Biochemist: The target is a bacterial toxin of the RelE/ParE family, from a type II toxin-antitoxin system.

Its sequence is: MRTTYVYGTEFWDFYNKQRPEVQDKIDWIIGLVRTLRMIPEKFFKHLEGSDGLFEIRIKAGRDIFRIICFFDEGYLIILLNGFQKKSAKTPRREIEKAERLKKNYYEDKSRK

The starting minibinder, of 68 residues, is: ERPLSPAELRARAAELIAALGTEEGIVRTAEWFWDNPDARDRALFRMFMRLWRRYDPSFDLRRLRRQQ

The predicted pose of the binder on its target:
């Protein structure tokens, strides 16, 4: 029921670097985010301390990945950036990147 | 555990696709592929995605990229 839209190039740069197994899982989970009324927290969770950012959560064996997104008007989900999680905490750099991308998205939208 | 044959993988994947007719079935299938990292589950997931993308192309992000 939701629509996904990729803003900028960061998500695609991340996606294209991943092995086929991970790309399959990203495709699967993003498709579920579009279709499920309630998305289990295992796959989709609010990013604590952020202004409306969410993380899509992906695991492939021992490898842990995150995709940062947010909701725009209605059922639109804006995908921003993705990364492999190498430590217990989400890298501050990736959160700041997502916040810049979100700001840029709305600035672009307001000029049009 | 013993690897599944291509025929067994296809049959299992088809059963999982049939279960996607309900939201409950979708969630259970997603949790299956999330929590089961062994070689059989990985092979099953790959076959599942191959078949599923033909049925529902919206699960193919490369295809959606071209349309965006």

Where does it sit?

Structural biologist: Along the target helix bearing Asp24, Asp27 and Trp28, reaching Phe43 on one side and Trp12 on the other. All structures and binding changes here are computed, not measured. Each step is compared with the baseline, the best design so far.

Biochemist: How would you categorise isoleucine 26 to arginine in the binder: affinity-enhancing, reducing or neutral?

Structural biologist: Strongly enhancing in the prediction, so it enters the baseline. In helix 2, isoleucine touches only target Leu36. Arginine keeps that contact, reaches Leu32 and hydrogen-bonds to Thr35, suggesting that this spot suits a polar group.

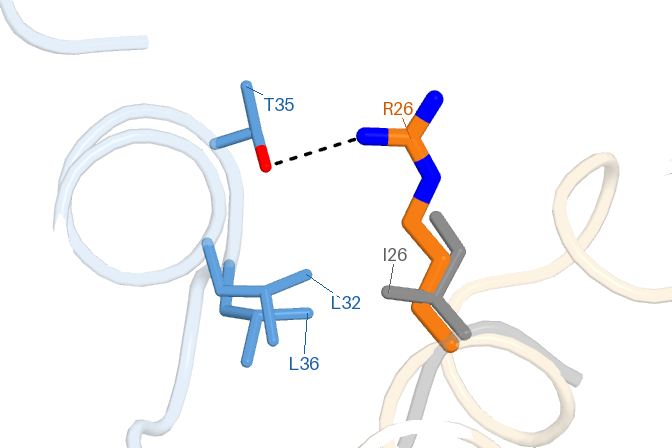
Isoleucine 26 to arginine, with the old side chain gray, the new orange, and target Leu32, Thr35 and Leu36 blue. Dashes in these pictures mark polar contacts in a single prediction; the description keeps to bonds found in a majority of the models.

Biochemist: Choose a label for arginine 26 to isoleucine with tryptophan 34 to arginine: beneficial, detrimental or neutral.

Structural biologist: Highly detrimental to predicted binding; the baseline stays. The reversal gives up target Leu32 and Thr35. Further along helix 2, Arg34 loses tryptophan's contacts with target Arg57 and Ile58 and brings positive charge beside Lys42 and Lys59. Either substitution could be responsible.

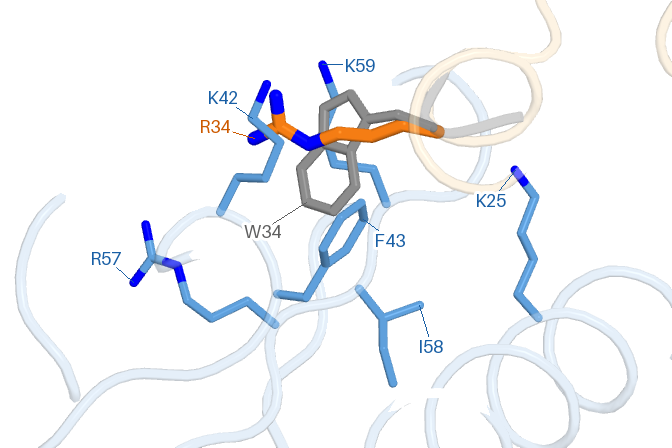
Tryptophan 34 to arginine, with target Lys42, Phe43, Arg57, Ile58 and Lys59.

Biochemist: What happens to affinity with asparagine 36 to glutamine?

Structural biologist: Predicted affinity holds steady, and asparagine stays. Both amides merely graze target Lys25 from a loop, so the extra length finds nothing new.

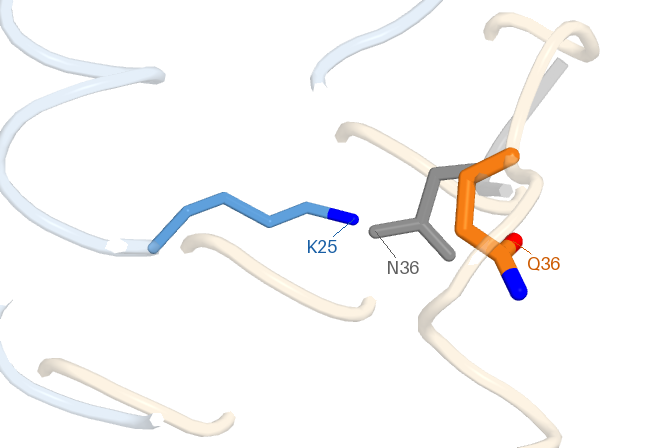
Asparagine 36 to glutamine, beside target Lys25.

Biochemist: Is the effect of arginine 42 to valine positive, negative or null?

Structural biologist: Strongly negative in the model, so it is dropped. Valine in helix 3 rests against target Glu21, which arginine only brushes, but binder Leu61 loses its backbone hydrogen bond to target Asp27. Removing a positive charge near an acidic residue may contribute.

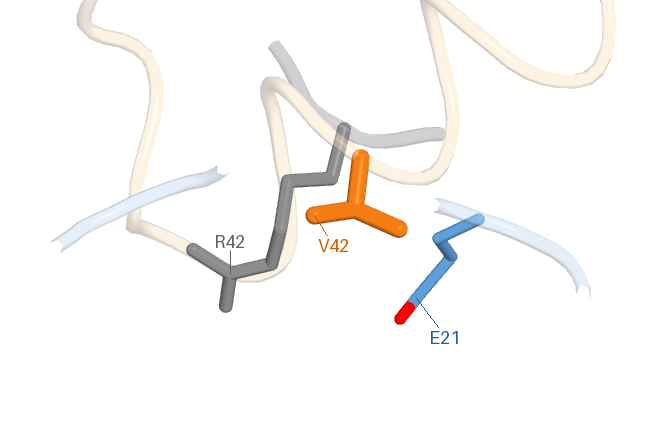
Arginine 42 to valine, beside target Glu21.

Biochemist: What would you anticipate from tryptophan 52 to leucine?

Structural biologist: An improvement in predicted binding, and it is carried forward. Both side chains meet target Trp28 from helix 3. The smaller leucine may fit more easily against that ring, though the contacts alone don't explain the gain.

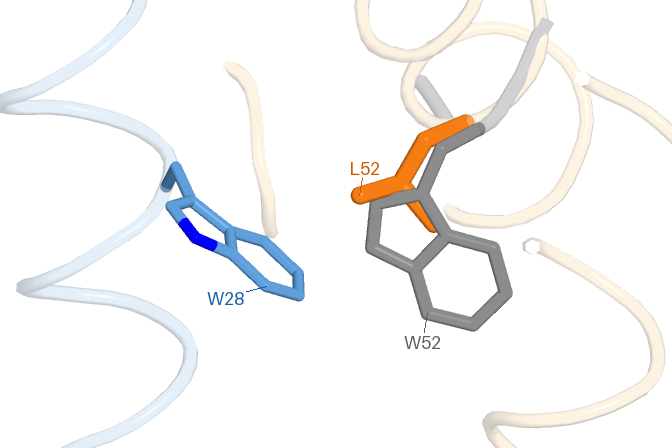
Tryptophan 52 to leucine, against target Trp28.

Biochemist: Is proline 37 to aspartate with aspartate 56 to serine better than the baseline, worse or the same?

Structural biologist: Better, as computed, and both are kept. Neither loop position has a steady partner beforehand; afterwards Asp37 just grazes target Gly61 and Ser56 still has none. Nearby, binder Trp34's backbone hydrogen bond moves from target Lys25 to Lys59, and binder Asp35's salt bridge from target Lys59 to Lys42. Replacing proline may let the backbone resettle, but neither substitution can be credited alone.

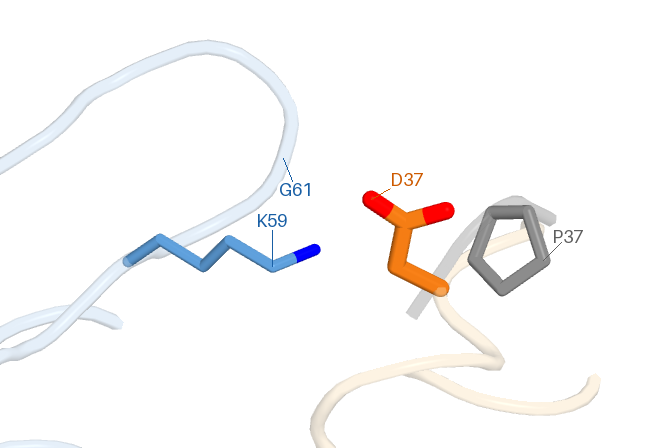
Proline 37 to aspartate, near target Lys59 and Gly61.

Biochemist: How would you categorise leucine 52 to phenylalanine with arginine 53 to lysine?

Structural biologist: Affinity-reducing in the model, so neither is kept. These helix 3 positions retain their partners, target Trp28 for 52 and salt bridges with Asp24 and Asp27 for 53. However, binder Met49 and Leu61 each lose a contact with target Asp27. Added bulk or the shorter cation might shift the fit.

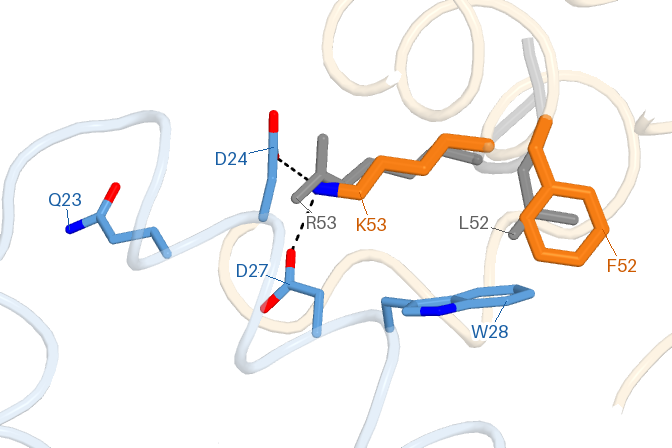
Leucine 52 to phenylalanine and arginine 53 to lysine, with target Asp24, Asp27 and Trp28.

Biochemist: Which label fits tryptophan 34 to phenylalanine with leucine 61 to phenylalanine?

Structural biologist: Detrimental, by prediction; both are dropped. The smaller ring at 34 no longer reaches target Arg57 or Ile58. In helix 4, Phe61 keeps leucine's partners, including target Phe11, Trp12 and Ile30. Lost reach or crowding could explain it, but the two aren't separated.

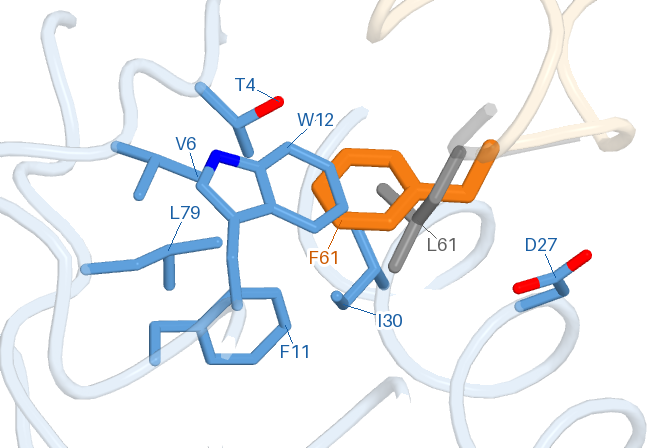
Leucine 61 to phenylalanine, among target Phe11, Trp12, Asp27 and Ile30.

Biochemist: What happens with phenylalanine 59 to tyrosine plus arginine 65 to tyrosine?

Structural biologist: Computed affinity holds steady, as does the baseline. In helix 4, Tyr65 adds target Thr4, Tyr5 and Val6 to arginine's contact with Trp12. But loop residue 59 loses target Leu32, and binder Leu61 loses target Trp12 and Tyr15, so gains and losses may cancel.

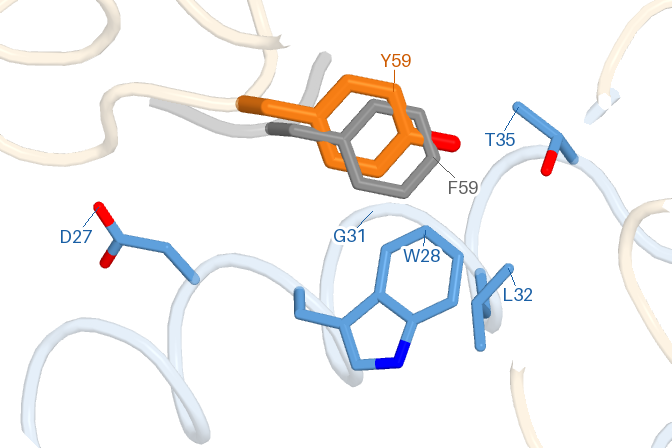
Phenylalanine 59 to tyrosine, near target Trp28, Gly31 and Leu32.

Biochemist: Is arginine 26 to serine positive, negative or null?

Structural biologist: Null in the prediction, and arginine stays. In this baseline it leans on target Leu36 without the Thr35 hydrogen bond, while serine only skims Trp28, Leu32 and Leu36. The earlier gain may therefore owe more to replacing isoleucine with something polar than to arginine's reach.

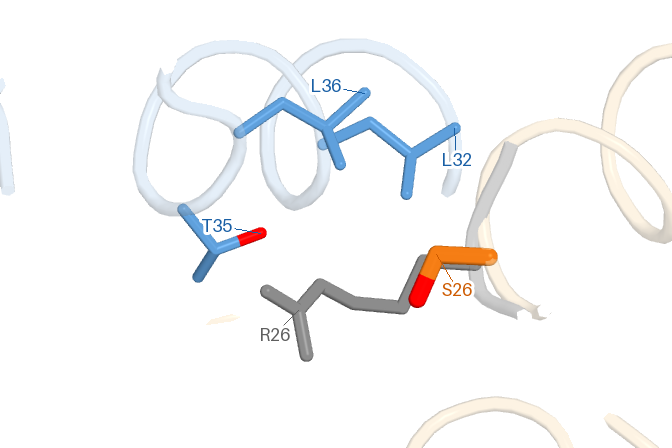
Arginine 26 to serine, near target Leu32, Thr35 and Leu36.

Biochemist: What would you expect from leucine 61 to arginine?

Structural biologist: A decline in modelled binding, so leucine remains. It nestles among target Phe11, Trp12, Tyr15 and Ile30, whereas arginine finds no stable partner and binder Leu64 moves onto Phe11 and Trp12 instead. That hydrophobic patch probably resists burying a charge.

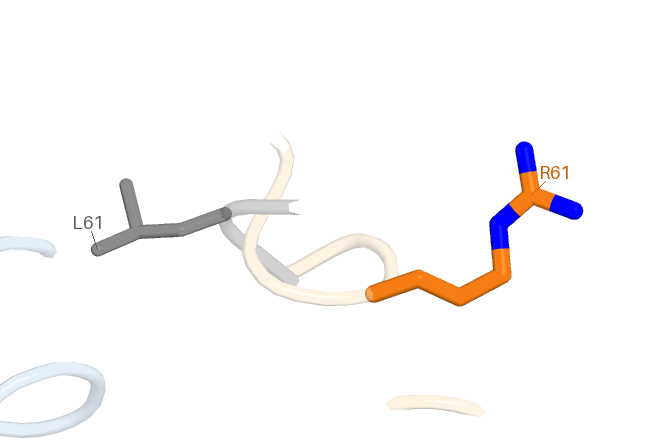
Leucine 61 to arginine, with the old binder overlaid on the new pose and no target residue close enough to draw.

Biochemist: Is glutamate 23 to leucine with arginine 42 to tyrosine better, worse or the same?

Structural biologist: Predicted to be worse, and neither is kept. In helix 2, leucine cannot make glutamate's hydrogen bonds to the backbone of target Arg37 and Met38. Tyr42 gains packing against target Glu21 and a hydrogen bond to Asp24 but, like valine, lacks arginine's charge. The cost could lie at either position.

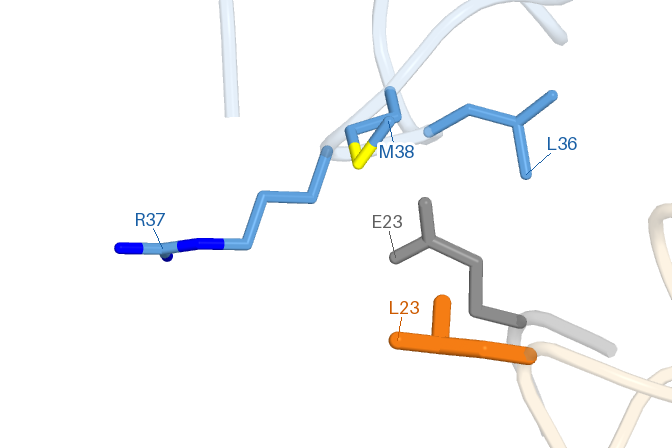
Glutamate 23 to leucine, beside target Leu36, Arg37 and Met38.

Biochemist: How would you categorise glutamate 31 to lysine?

Structural biologist: Affinity-neutral, as modelled, and not adopted. Glutamate in helix 2 lies against target Phe43, while lysine hardly reaches Phe43 or Lys42. Binder Asp35 also loses its salt bridge, at no evident cost.

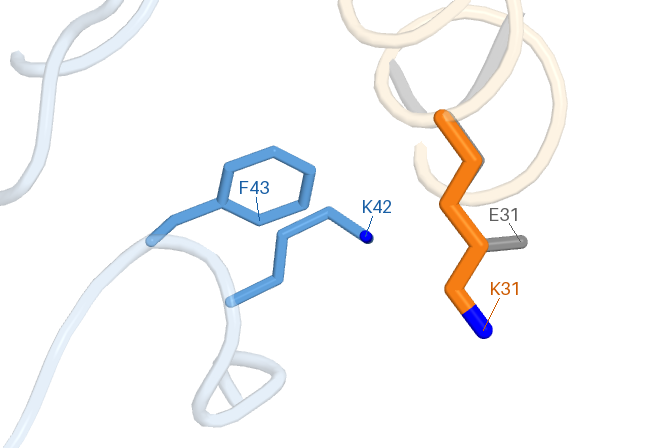
Glutamate 31 to lysine, near target Lys42 and Phe43.

Biochemist: Beneficial, detrimental or neutral for glutamate 23 to methionine?

Structural biologist: Neutral by prediction, so glutamate stays. Methionine trades the hydrogen bonds to the target backbone for packing against Thr35 and Leu36, and binder Arg26 regains its bond to target Thr35. Glutamate's bonds thus seem replaceable.

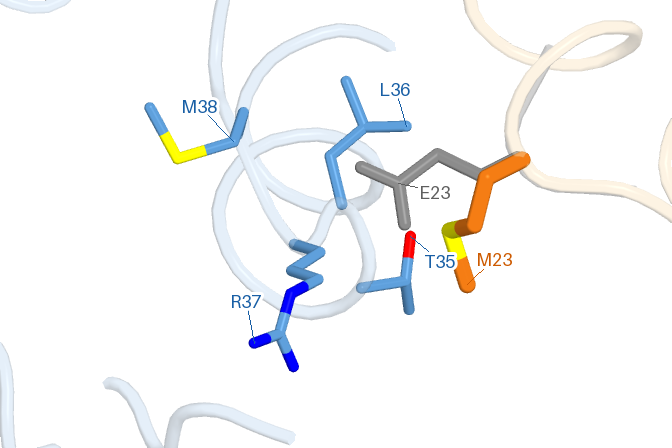
Glutamate 23 to methionine, with target Thr35, Leu36, Arg37 and Met38.

Biochemist: What happens to affinity with leucine 64 to arginine?

Structural biologist: It is predicted to hold steady, and leucine stays. Both reach target Arg34 from helix 4. Arginine brings like charges together, perhaps offset by new hydrogen bonds from binder Ser58 to that same residue.

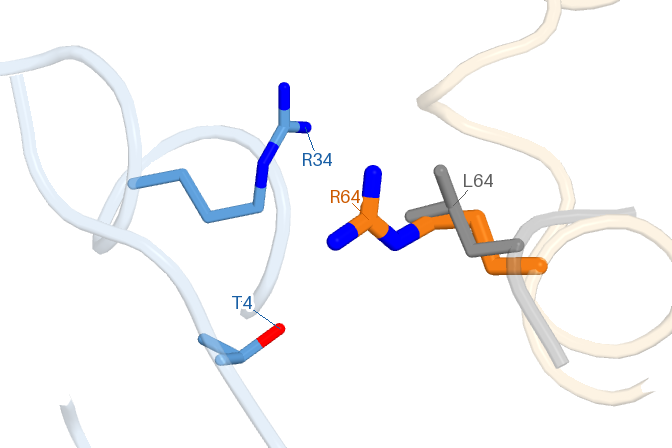
Leucine 64 to arginine, near target Thr4 and Arg34.

Biochemist: Is the effect of aspartate 35 to leucine positive, negative or null?

Structural biologist: Null, as computed, leaving the baseline unchanged. This helix 2 position loses its salt bridge to target Lys42 and gains no lasting contact, while binder Glu31 settles against that lysine. The bridge appears dispensable.

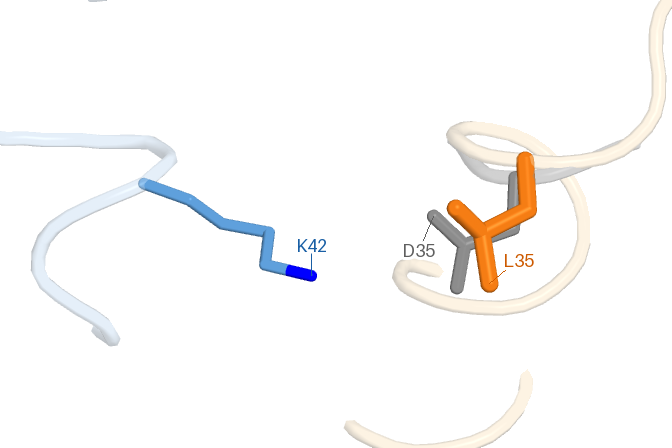
Aspartate 35 to leucine, near target Lys42.

Biochemist: What would you anticipate from phenylalanine 48 to isoleucine?

Structural biologist: A large decline in predicted binding, so phenylalanine stays. Its ring meets target Trp28 from helix 3, while isoleucine makes no consistent target contact. The shorter, branched side chain probably leaves a gap beside the tryptophan.

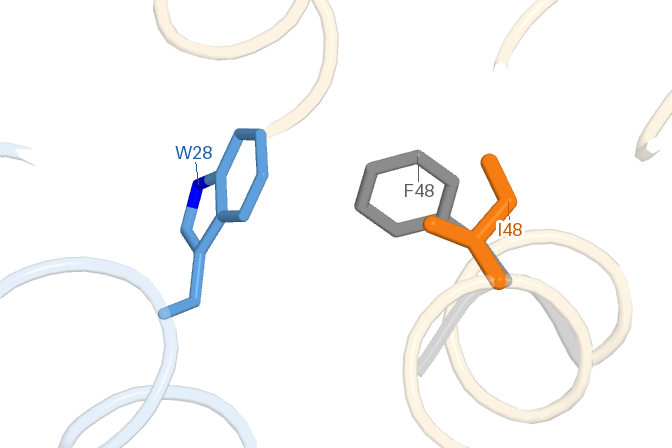
Phenylalanine 48 to isoleucine, near target Trp28.

Biochemist: Which design is best overall?

Structural biologist: The one combining isoleucine 26 to arginine, proline 37 to aspartate, tryptophan 52 to leucine and aspartate 56 to serine. It is predicted to bind far better than the start, with a confidently modelled interface.

Its sequence is: ERPLSPAELRARAAELIAALGTEEGRVRTAEWFWDNDDARDRALFRMFMRLLRRYSPSFDLRRLRRQQ

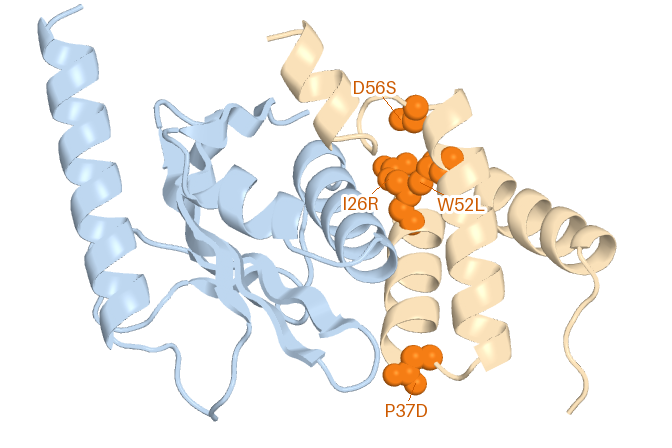
The final complex, with the target pale blue, the binder pale orange and side chains that differ from the start as orange spheres.

Biochemist: So what does this target want from a binder?

Structural biologist: The predictions favor a hydrophobic cradle for target Trp28, with an aromatic ring at binder position 48 and leucine at 52, alongside Phe45, Met49 and Phe59. They favor leucine at 61 for the patch around target Phe11 and Trp12, a polar residue at 26, and arginine at 42 near target Glu21. Binder Trp34, Arg53, Asp37 and Ser56 are also preferred, though only paired substitutions support them.

Binder positions 23, 31, 35, 36 and 64 each tolerate a replacement without gain. The predictions argue most clearly against putting a charge at 61, trading the ring at 48 for isoleucine, or swapping the arginine at 42 for a small hydrophobic residue.